# Nanobody design against an Acetobacter PilZ domain-containing protein

The nanobody covers a surface of this Acetobacter PilZ domain-containing protein where a helical stretch lies beside β-strands, with a loop between them.

Target sequence: MEAVALMRTRYDRPRNNQTDSLLQFDSVQPSYEHSHEGMRVRRLRGFDSRTGHFPARIGDQCRLAFSAGGVALSARGATLQDVVRVVYLVKDASKLSSCGSFASDALGANRPATTVLVVEKFDRPEIEIELELIARIPEHALSA

Starting nanobody: EVQLVESGGGLVQAGGSLRLSCVASGIDISGDLLAWYRQPPGNERDWVATIVGSSILYADSVKGRFTVSRDNAKNTLYLQMNSLEPEDTATYYCWDGFYDIWGQGTLVTVSS

Backbone model:
Amino acid sequence: MEAVALMRTRYDRPRNNQTDSLLQFDSVQPSYEHSHEGMRVRRLRGFDSRTGHFPARIGDQCRLAFSAGGVALSARGATLQDVVRVVYLVKDASKLSSCGSFASDALGANRPATTVLVVEKFDRPEIEIELELIARIPEHALSA
Amino acid sequence: EVQLVESGGGLVQAGGSLRLSCVASGIDISGDLLAWYRQPPGNERDWVATIVGSSILYADSVKGRFTVSRDNAKNTLYLQMNSLEPEDTATYYCWDGFYDIWGQGTLVTVSS
């Protein structure tokens, strides 16, 4: 099990009308990229898919973000059991303990490396946490 | 069984020092996301510090006075507390973020 502590980072983007940003919320999708460690799923954010709203508590956002990660991985033939690194992007490191039970439940017996990035803000103030997952490509997917 | 056990708390005068230990059993904490929290009497639990790999984050209130370290051979997380103030009085807890487990805590009382 490895954890890599990382530098502070800032999420900034051009100013937009807040209403327009909310209307585009549901179009923000997790993204994939191939890396030396396997595939990376980025921009995993915990919102209620029915309403587009973020739960107020970071723990609830964390649970939903892991759930979204599982869905995104399954689209590529992987599961949360294939994850080799979890990157937590948080505004407030003190709140990480509120995510522990949900992370443990989602990952089960899997023990990926951990990276924590502290950000000054997200592009929406209600966002408390964002995940990135790095997963190995499962052997059955490689043999295809 | 998987446990975290804190020790090293006690009564100390302001300006003094203490070193807390958090010994893990049943798991290997090397490389884990680990943290110290404290709960002042009658108050909510406050974050103190987090260690991830070789990097350490501190709450502003303890920066420069407290130092976190980890001894992987002893499976132990440490909190060195210097220049203690009465406001540091609390029960101190360690947390393993990977297993989501807490110790039972060790009481630190700083008198004037």
């Amino acid at each position: 099990m490895e954890a890599v502590a990382l530098m502070r980072t800032r999420y900034d983007r051009p100013r937009n009308n807040q209403t327009d940003s909310l209307l585009q919320f549901d179009s923000v999708q997790p993204s994939y990229e191939h890396s030396h460690e396997g595939m990376r799923v980025r921009r995993l954010r915990g919102f209620d898919s029915r309403t587009g709203h973020f739960p107020a508590r970071i723990g609830d956002q964390c649970r939903l973000a892991f759930s979204a990660g599982g869905v995104a991985l399954s689209a590529r033939g992987a599961t949360l059991q294939d994850v080799v690194r979890v990157v937590y992007l948080v505004k407030d490191a003190s709140k990480l303990s509120s995510c522990g039970s949900f992370a443990s439940d989602a990952l089960g017996a899997n023990r990926p490396a951990t990276t924590v990035l502290v950000v000054e803000k997200f592009d929406r103030p209600e966002i408390e946490i964002e995940l990135e997952l790095i997963a190995r490509i499962p052997e059955h997917a490689l043999s295809a | 069984e998987v446990q975290l056990v804190e020790s090293g708390g006690g009564l100390v005068q302001a300006g003094g020092s203490l070193r807390l230990s958090c010994v893990a059993s049943g798991i290997d904490i090397s490389g884990d996301l680990l943290a110290w929290y404290r709960q002042p009497p009658g108050n909510e639990r406050d974050w103190v510090a987090t260690i991830v790999g070789s990097s350490i984050l501190y709450a502003d209130s303890v920066k420069g006075r407290f130092t976190v370290s980890r001894d992987n051979a002893k499976n132990t997380l440490y909190l060195q507390m210097n220049s203690l103030e009465p406001e540091d009085t609390a029960t101190y807890y360690c947390w393993d973020g990977f297993y989501d487990i807490w110790g039972q805590g060790t009481l630190v009382t700083v008198s004037s």

Numbering is sequential along each chain, rather than by an antibody scheme. All structures and binding outcomes here come from computation, and none has been measured.

Initially, the binder's Y37, W47, W95, D100 and W102 meet the target's helical stretch from A93 to S101, while its F98 and Y99 reach the loop at R111. Each design makes substitutions in the baseline, the best binder so far, and is compared with it.

## 1. D100->V

In the binder's CDR3, D100 lies against target G100 and S101 and hydrogen-bonds to the S101 backbone. With valine, predicted binding is weaker. No reliable pose emerges, but valine's side chain cannot hydrogen-bond, which may explain the loss.

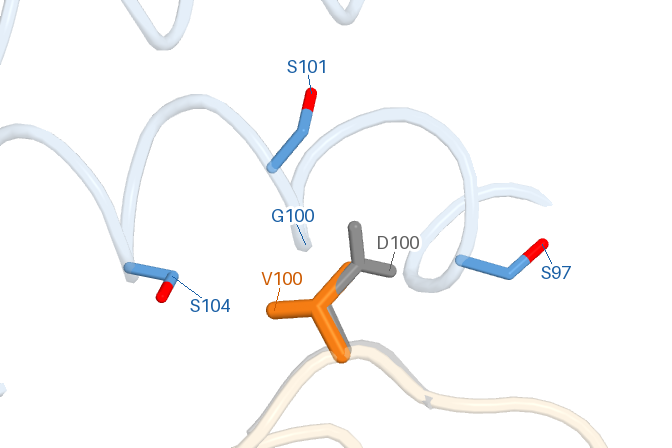
D100->V overlaid on the earlier pose near target G100 and S101, with the old side chain gray, the new one orange and target residues blue. Here and below, any dashes link polar atoms that lie close in one sampled model; the text counts only contacts that most of the models share.

## 2. S55->D

CDR2 residue S55 only grazes target A5. Aspartate is predicted to be harmful. The pose becomes uncertain, and so faint an original contact does not explain why.

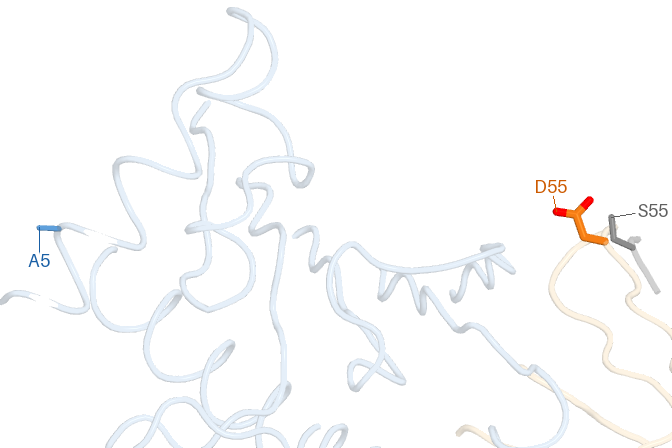
S55->D beside target A5.

## 3. G97->L

G97 in CDR3 just brushes target G100. Predicted affinity increases with leucine, which joins the baseline. The new side chain reaches target Y88, probably filling space that glycine leaves empty with a nonpolar contact.

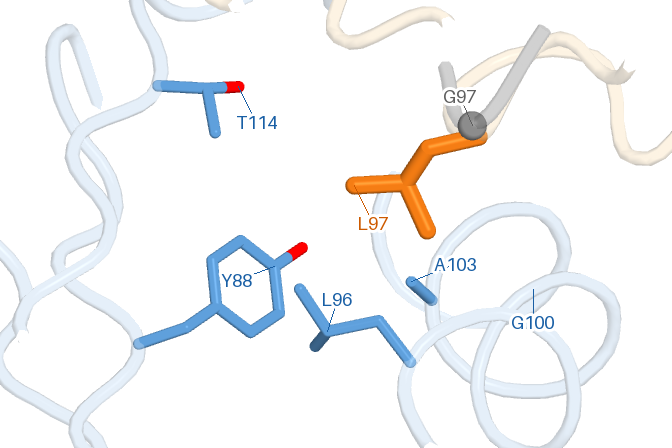
G97->L among target Y88, L96 and G100.

## 4. W95->P

The binder's W95, in CDR3, rests against target L96 and S97. Proline is predicted to destabilize the complex greatly. No dependable pose results; proline removes a broad ring surface and restricts the backbone, and either could matter.

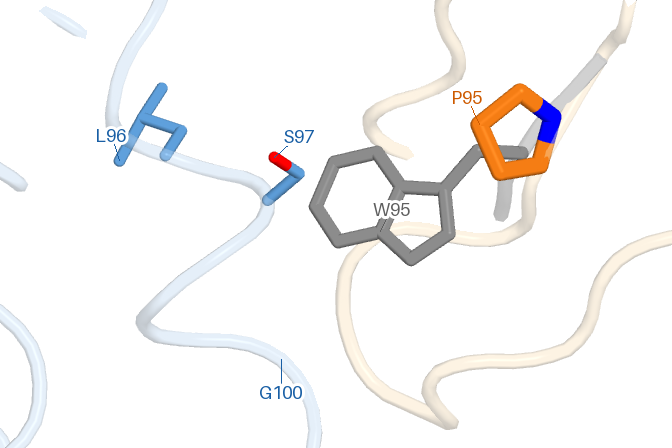
W95->P overlaid on the earlier pose at target L96 and S97.

## 5. D100->A

Alanine replaces the aspartate that hydrogen-bonds to target S101. Predicted binding is much weaker, and the binder cannot be placed with confidence. Like valine, alanine lacks the carboxylate, suggesting that this polar group matters.

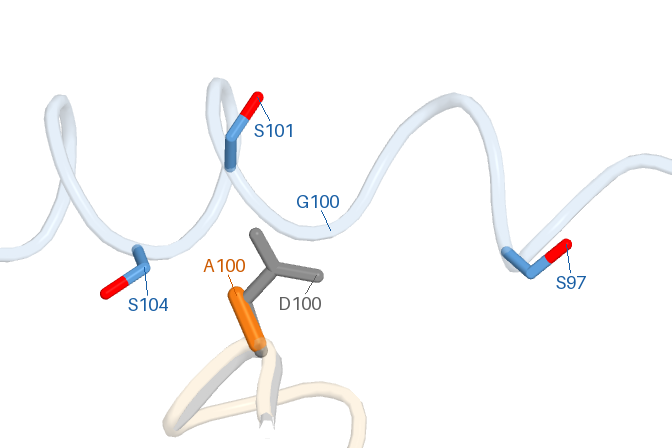
D100->A overlaid on the earlier pose near target G100 and S101.

## 6. L97->Y

The binder's L97 contacts target Y88. Tyrosine proves far inferior by the score. There is no trustworthy pose to inspect, but a long, rigid ring may not fit the space leucine occupies.

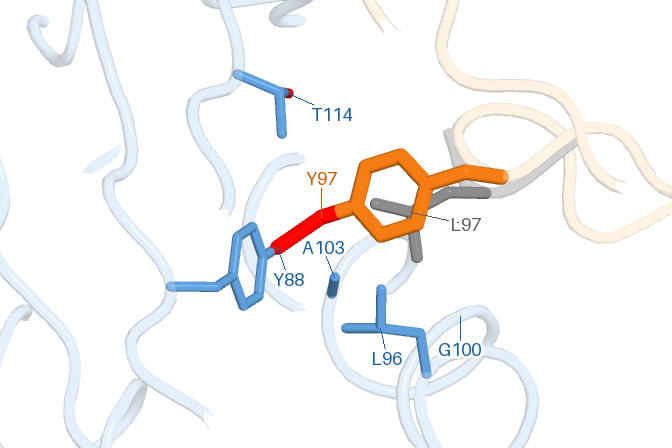
L97->Y near target Y88, G100 and A103.

## 7. L97->H + F98->Y

L97 touches target Y88, while the binder's F98 lies against target N110 and R111 and hydrogen-bonds through its backbone to S104. Predicted affinity decreases for the pair. The pose is unresolved, and neither substitution can be blamed separately.

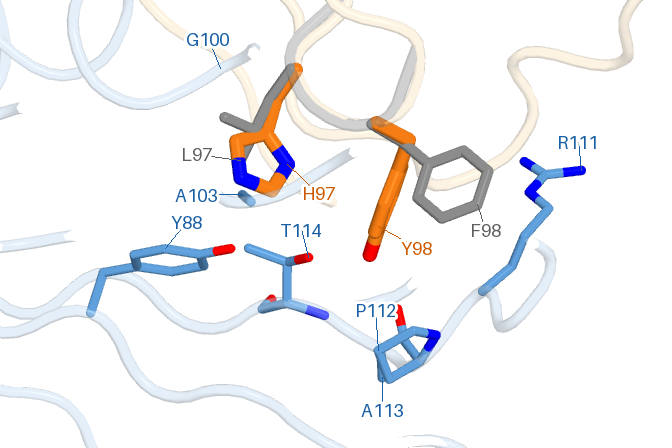
L97->H + F98->Y overlaid on the earlier pose near target Y88, R111 and P112.

## 8. W95->R

Here arginine replaces the tryptophan lying over target L96 and S97. It is predicted to be very harmful, leaving no convincing pose. Arginine and proline differ widely, so their shared loss of the aromatic surface is a plausible cause.

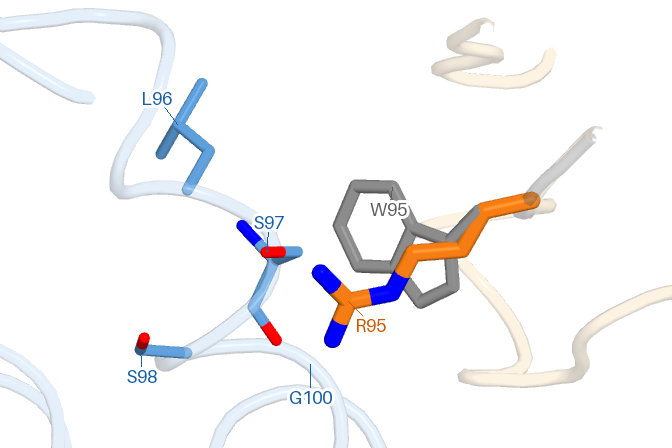
W95->R overlaid on the earlier pose at target L96 and S97.

## 9. F98->H

F98 contacts target N110 and R111, with a backbone hydrogen bond to S104. Histidine makes predicted binding stronger and is carried forward.

The binder shifts. H98 keeps the S104 bond, nestles against target Y88, L107 and P112, and hydrogen-bonds to Y88 and the P112 backbone. Binder Y37 gains a bond to the target S97 backbone, while binder D28 and D32 lose a hydrogen bond and a salt bridge, respectively, to R111. A ring that can both pack and hydrogen-bond seems to repay those losses.

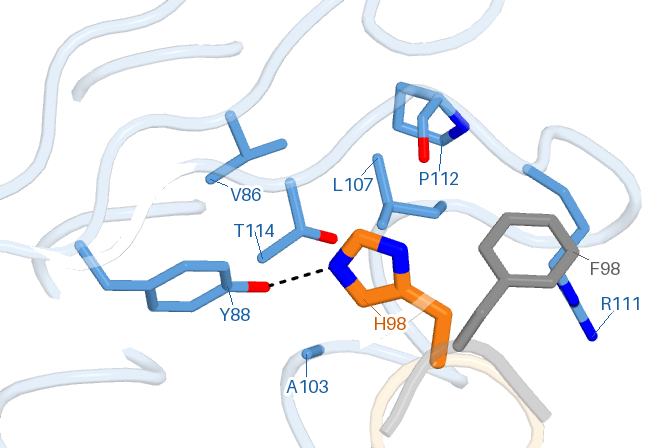
F98->H near target Y88, L107 and P112, with the old binder overlaid on the new pose.

## 10. V52->Y

V52 in CDR2 sits against target T114. Tyrosine is predicted to destabilize the complex. It reaches target T115 and V116 and hydrogen-bonds to the V116 backbone, but the pose moves. Binder L57 gains contact with V116, and D28 and D32 recover R111, yet H98 loses Y88 and L107. The bulky ring apparently wins local contacts at the cost of more valuable ones.

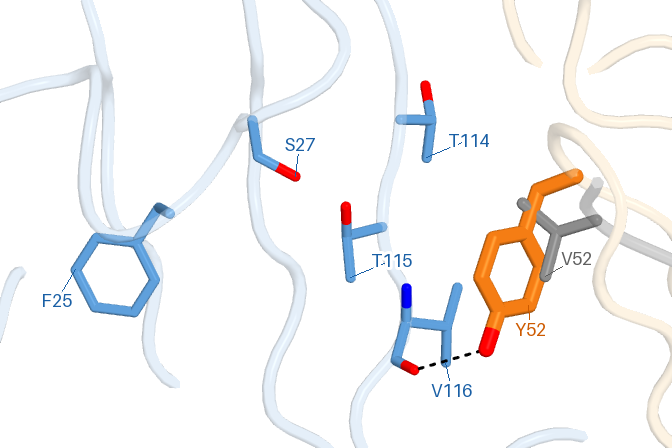
V52->Y beside target T114, T115 and V116.

## 11. S55->I

In this baseline, binder S55 has no persistent contact with the target. Isoleucine is predicted to be harmless but brings no gain, so serine stays. It makes no lasting contact either, consistent with a peripheral position.

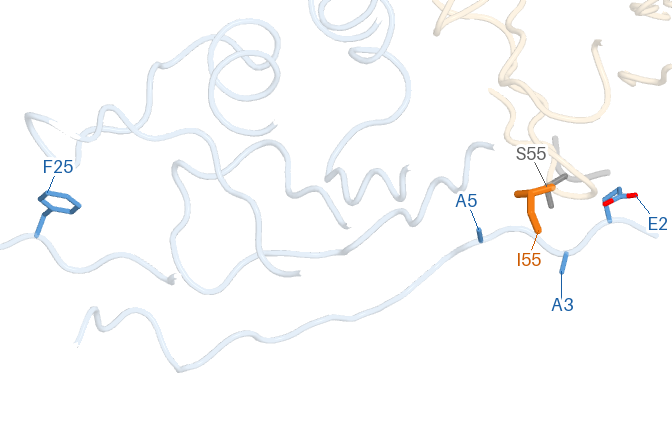
S55->I with target A3, A5 and F25.

## 12. D32->E

D32 in CDR1 no longer holds any target residue consistently. Predicted affinity is essentially unchanged with glutamate, and aspartate is retained. The longer side chain keeps the charge and finds no regular partner.

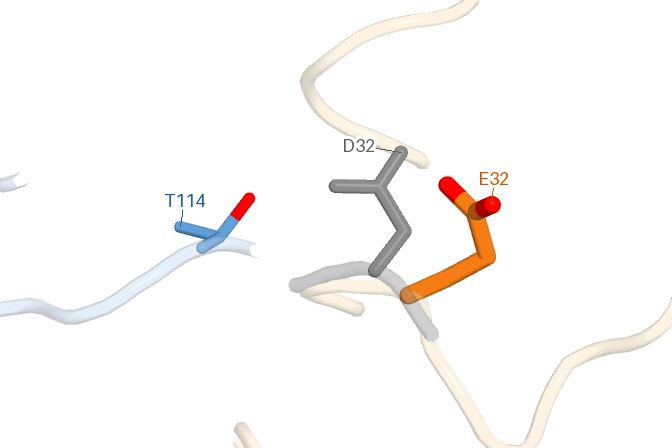
D32->E near target T114.

## 13. L57->V

L57 in CDR2 lightly touches target A93 and V118. With valine, predicted binding is much weaker. The shorter side chain loses those contacts, so reach may matter, although such light contacts hardly explain so large a drop.

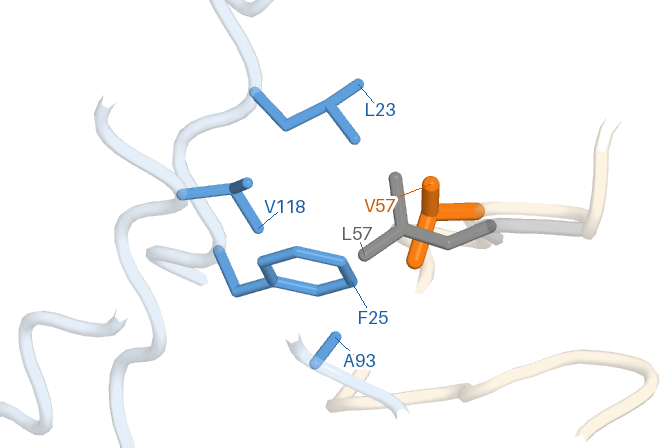
L57->V near target A93 and V118.

## 14. G31->S + V52->S

G31 in CDR1 skims target A113 and T114, and binder V52 leans on T114. The pair is far superior by the score and becomes the baseline.

S31 contacts A113, and its backbone forms hydrogen bonds with T114, including one between backbones. S52 bonds to both the backbone and side chain of T114 and touches V116. Binder L33 adds a backbone bond to T114, while H98 gains contact with V86 and a backbone bond to R111. Small polar residues probably let both loops settle close to this strand, though the credit cannot be divided between them.

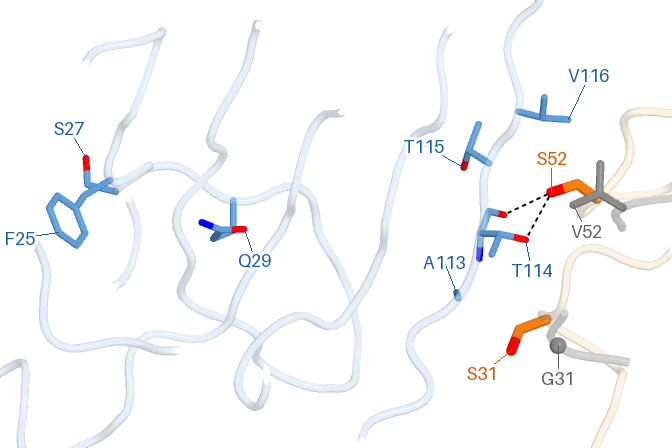
G31->S + V52->S along target A113, T114 and V116.

## 15. Y99->F

Y99 in CDR3 lies against target R111. Predicted affinity decreases with phenylalanine. The ring still meets R111, so the contacts do not reveal what the missing hydroxyl contributes.

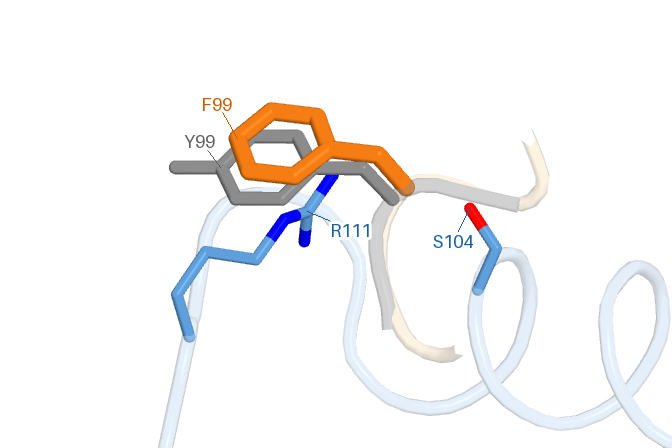
Y99->F near target S104 and R111.

## 16. S52->R + Y99->H

Binder S52 hydrogen-bonds to target T114 and touches V116, while Y99 contacts R111. Together the substitutions are predicted to destabilize the complex severely. No credible pose is found. Arginine may crowd the strand, but the histidine could also be responsible.

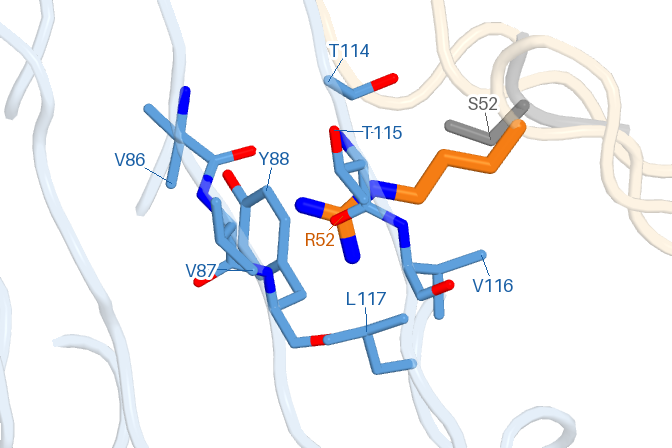
S52->R overlaid on the earlier pose at target T114, T115 and V116.

## 17. D100->F

Binder D100 still contacts target G100 and bonds to the S101 backbone. Phenylalanine makes predicted binding far weaker, with no well-defined pose. Small, branched and aromatic nonpolar replacements all lose ground, which points to aspartate's polar chemistry more than its size.

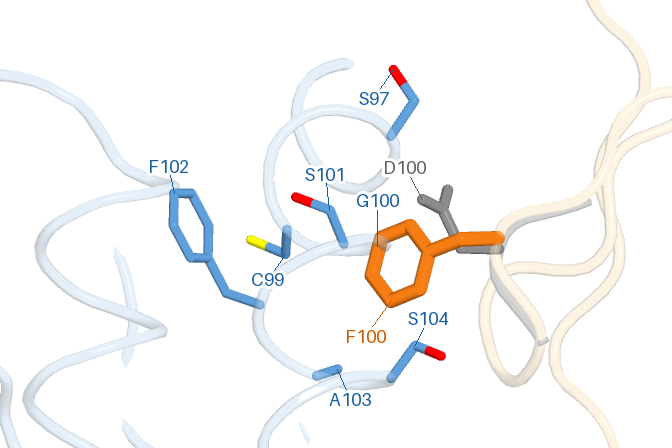
D100->F overlaid on the earlier pose near target G100, S101 and S104.

## 18. S31->E

The binder's S31 touches target A113 and bonds through its backbone to T114. Glutamate is predicted to be very harmful. E31 keeps no stable target contact, and H98 loses V86 and Y88, although binder D28 and D32 regain R111 and L33 meets target L96. A long, charged side chain probably prevents the close approach to the strand.

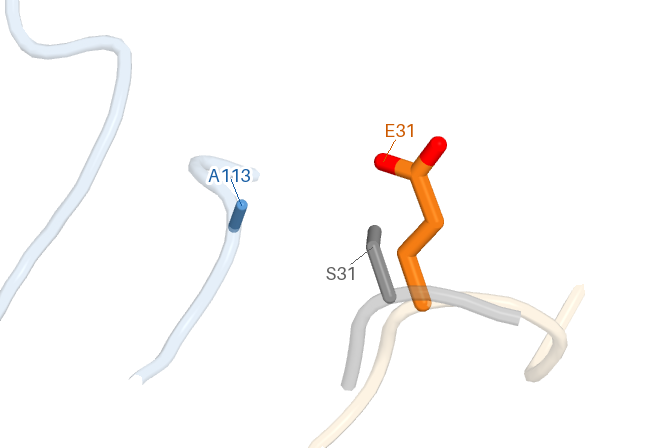
S31->E beside target A113.

## What this target wants from a binder

The best design is number 14, which carries G31->S + V52->S + G97->L + F98->H. Its predicted binding is much stronger than the starting nanobody's, and its interface is modelled with confidence.

Final nanobody: EVQLVESGGGLVQAGGSLRLSCVASGIDISSDLLAWYRQPPGNERDWVATISGSSILYADSVKGRFTVSRDNAKNTLYLQMNSLEPEDTATYYCWDLHYDIWGQGTLVTVSS

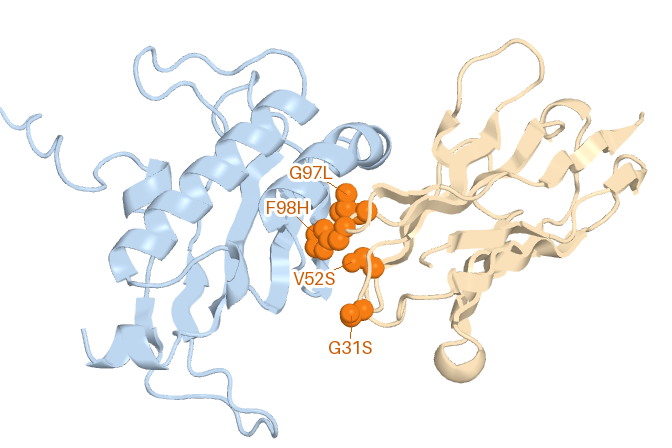
The final complex, with the target pale blue, the binder pale orange and side chains that differ from the start as orange spheres.

Along the target's helical stretch, the predictions favor a broad aromatic at binder position 95 over L96 and S97, and aspartate at 100 to bond with the S101 backbone. Framework Y37, W47 and W102 also contact this stretch, but remain untested.

Around target Y88, they favor leucine at binder position 97 and a compact, hydrogen-bonding histidine at 98, with tyrosine at 99 against R111. Along the target strand, they favor the serine pair at binder positions 31 and 52 near T114, and leucine at 57 reaching V116 and V118.

The predictions argue against nonpolar replacements at binder position 100, proline or arginine at 95, tyrosine at 52 or 97, phenylalanine at 99, valine at 57, and acidic residues at 31 or 55. They also disfavor trading H98's contacts with target Y88 for CDR1 bonds to R111.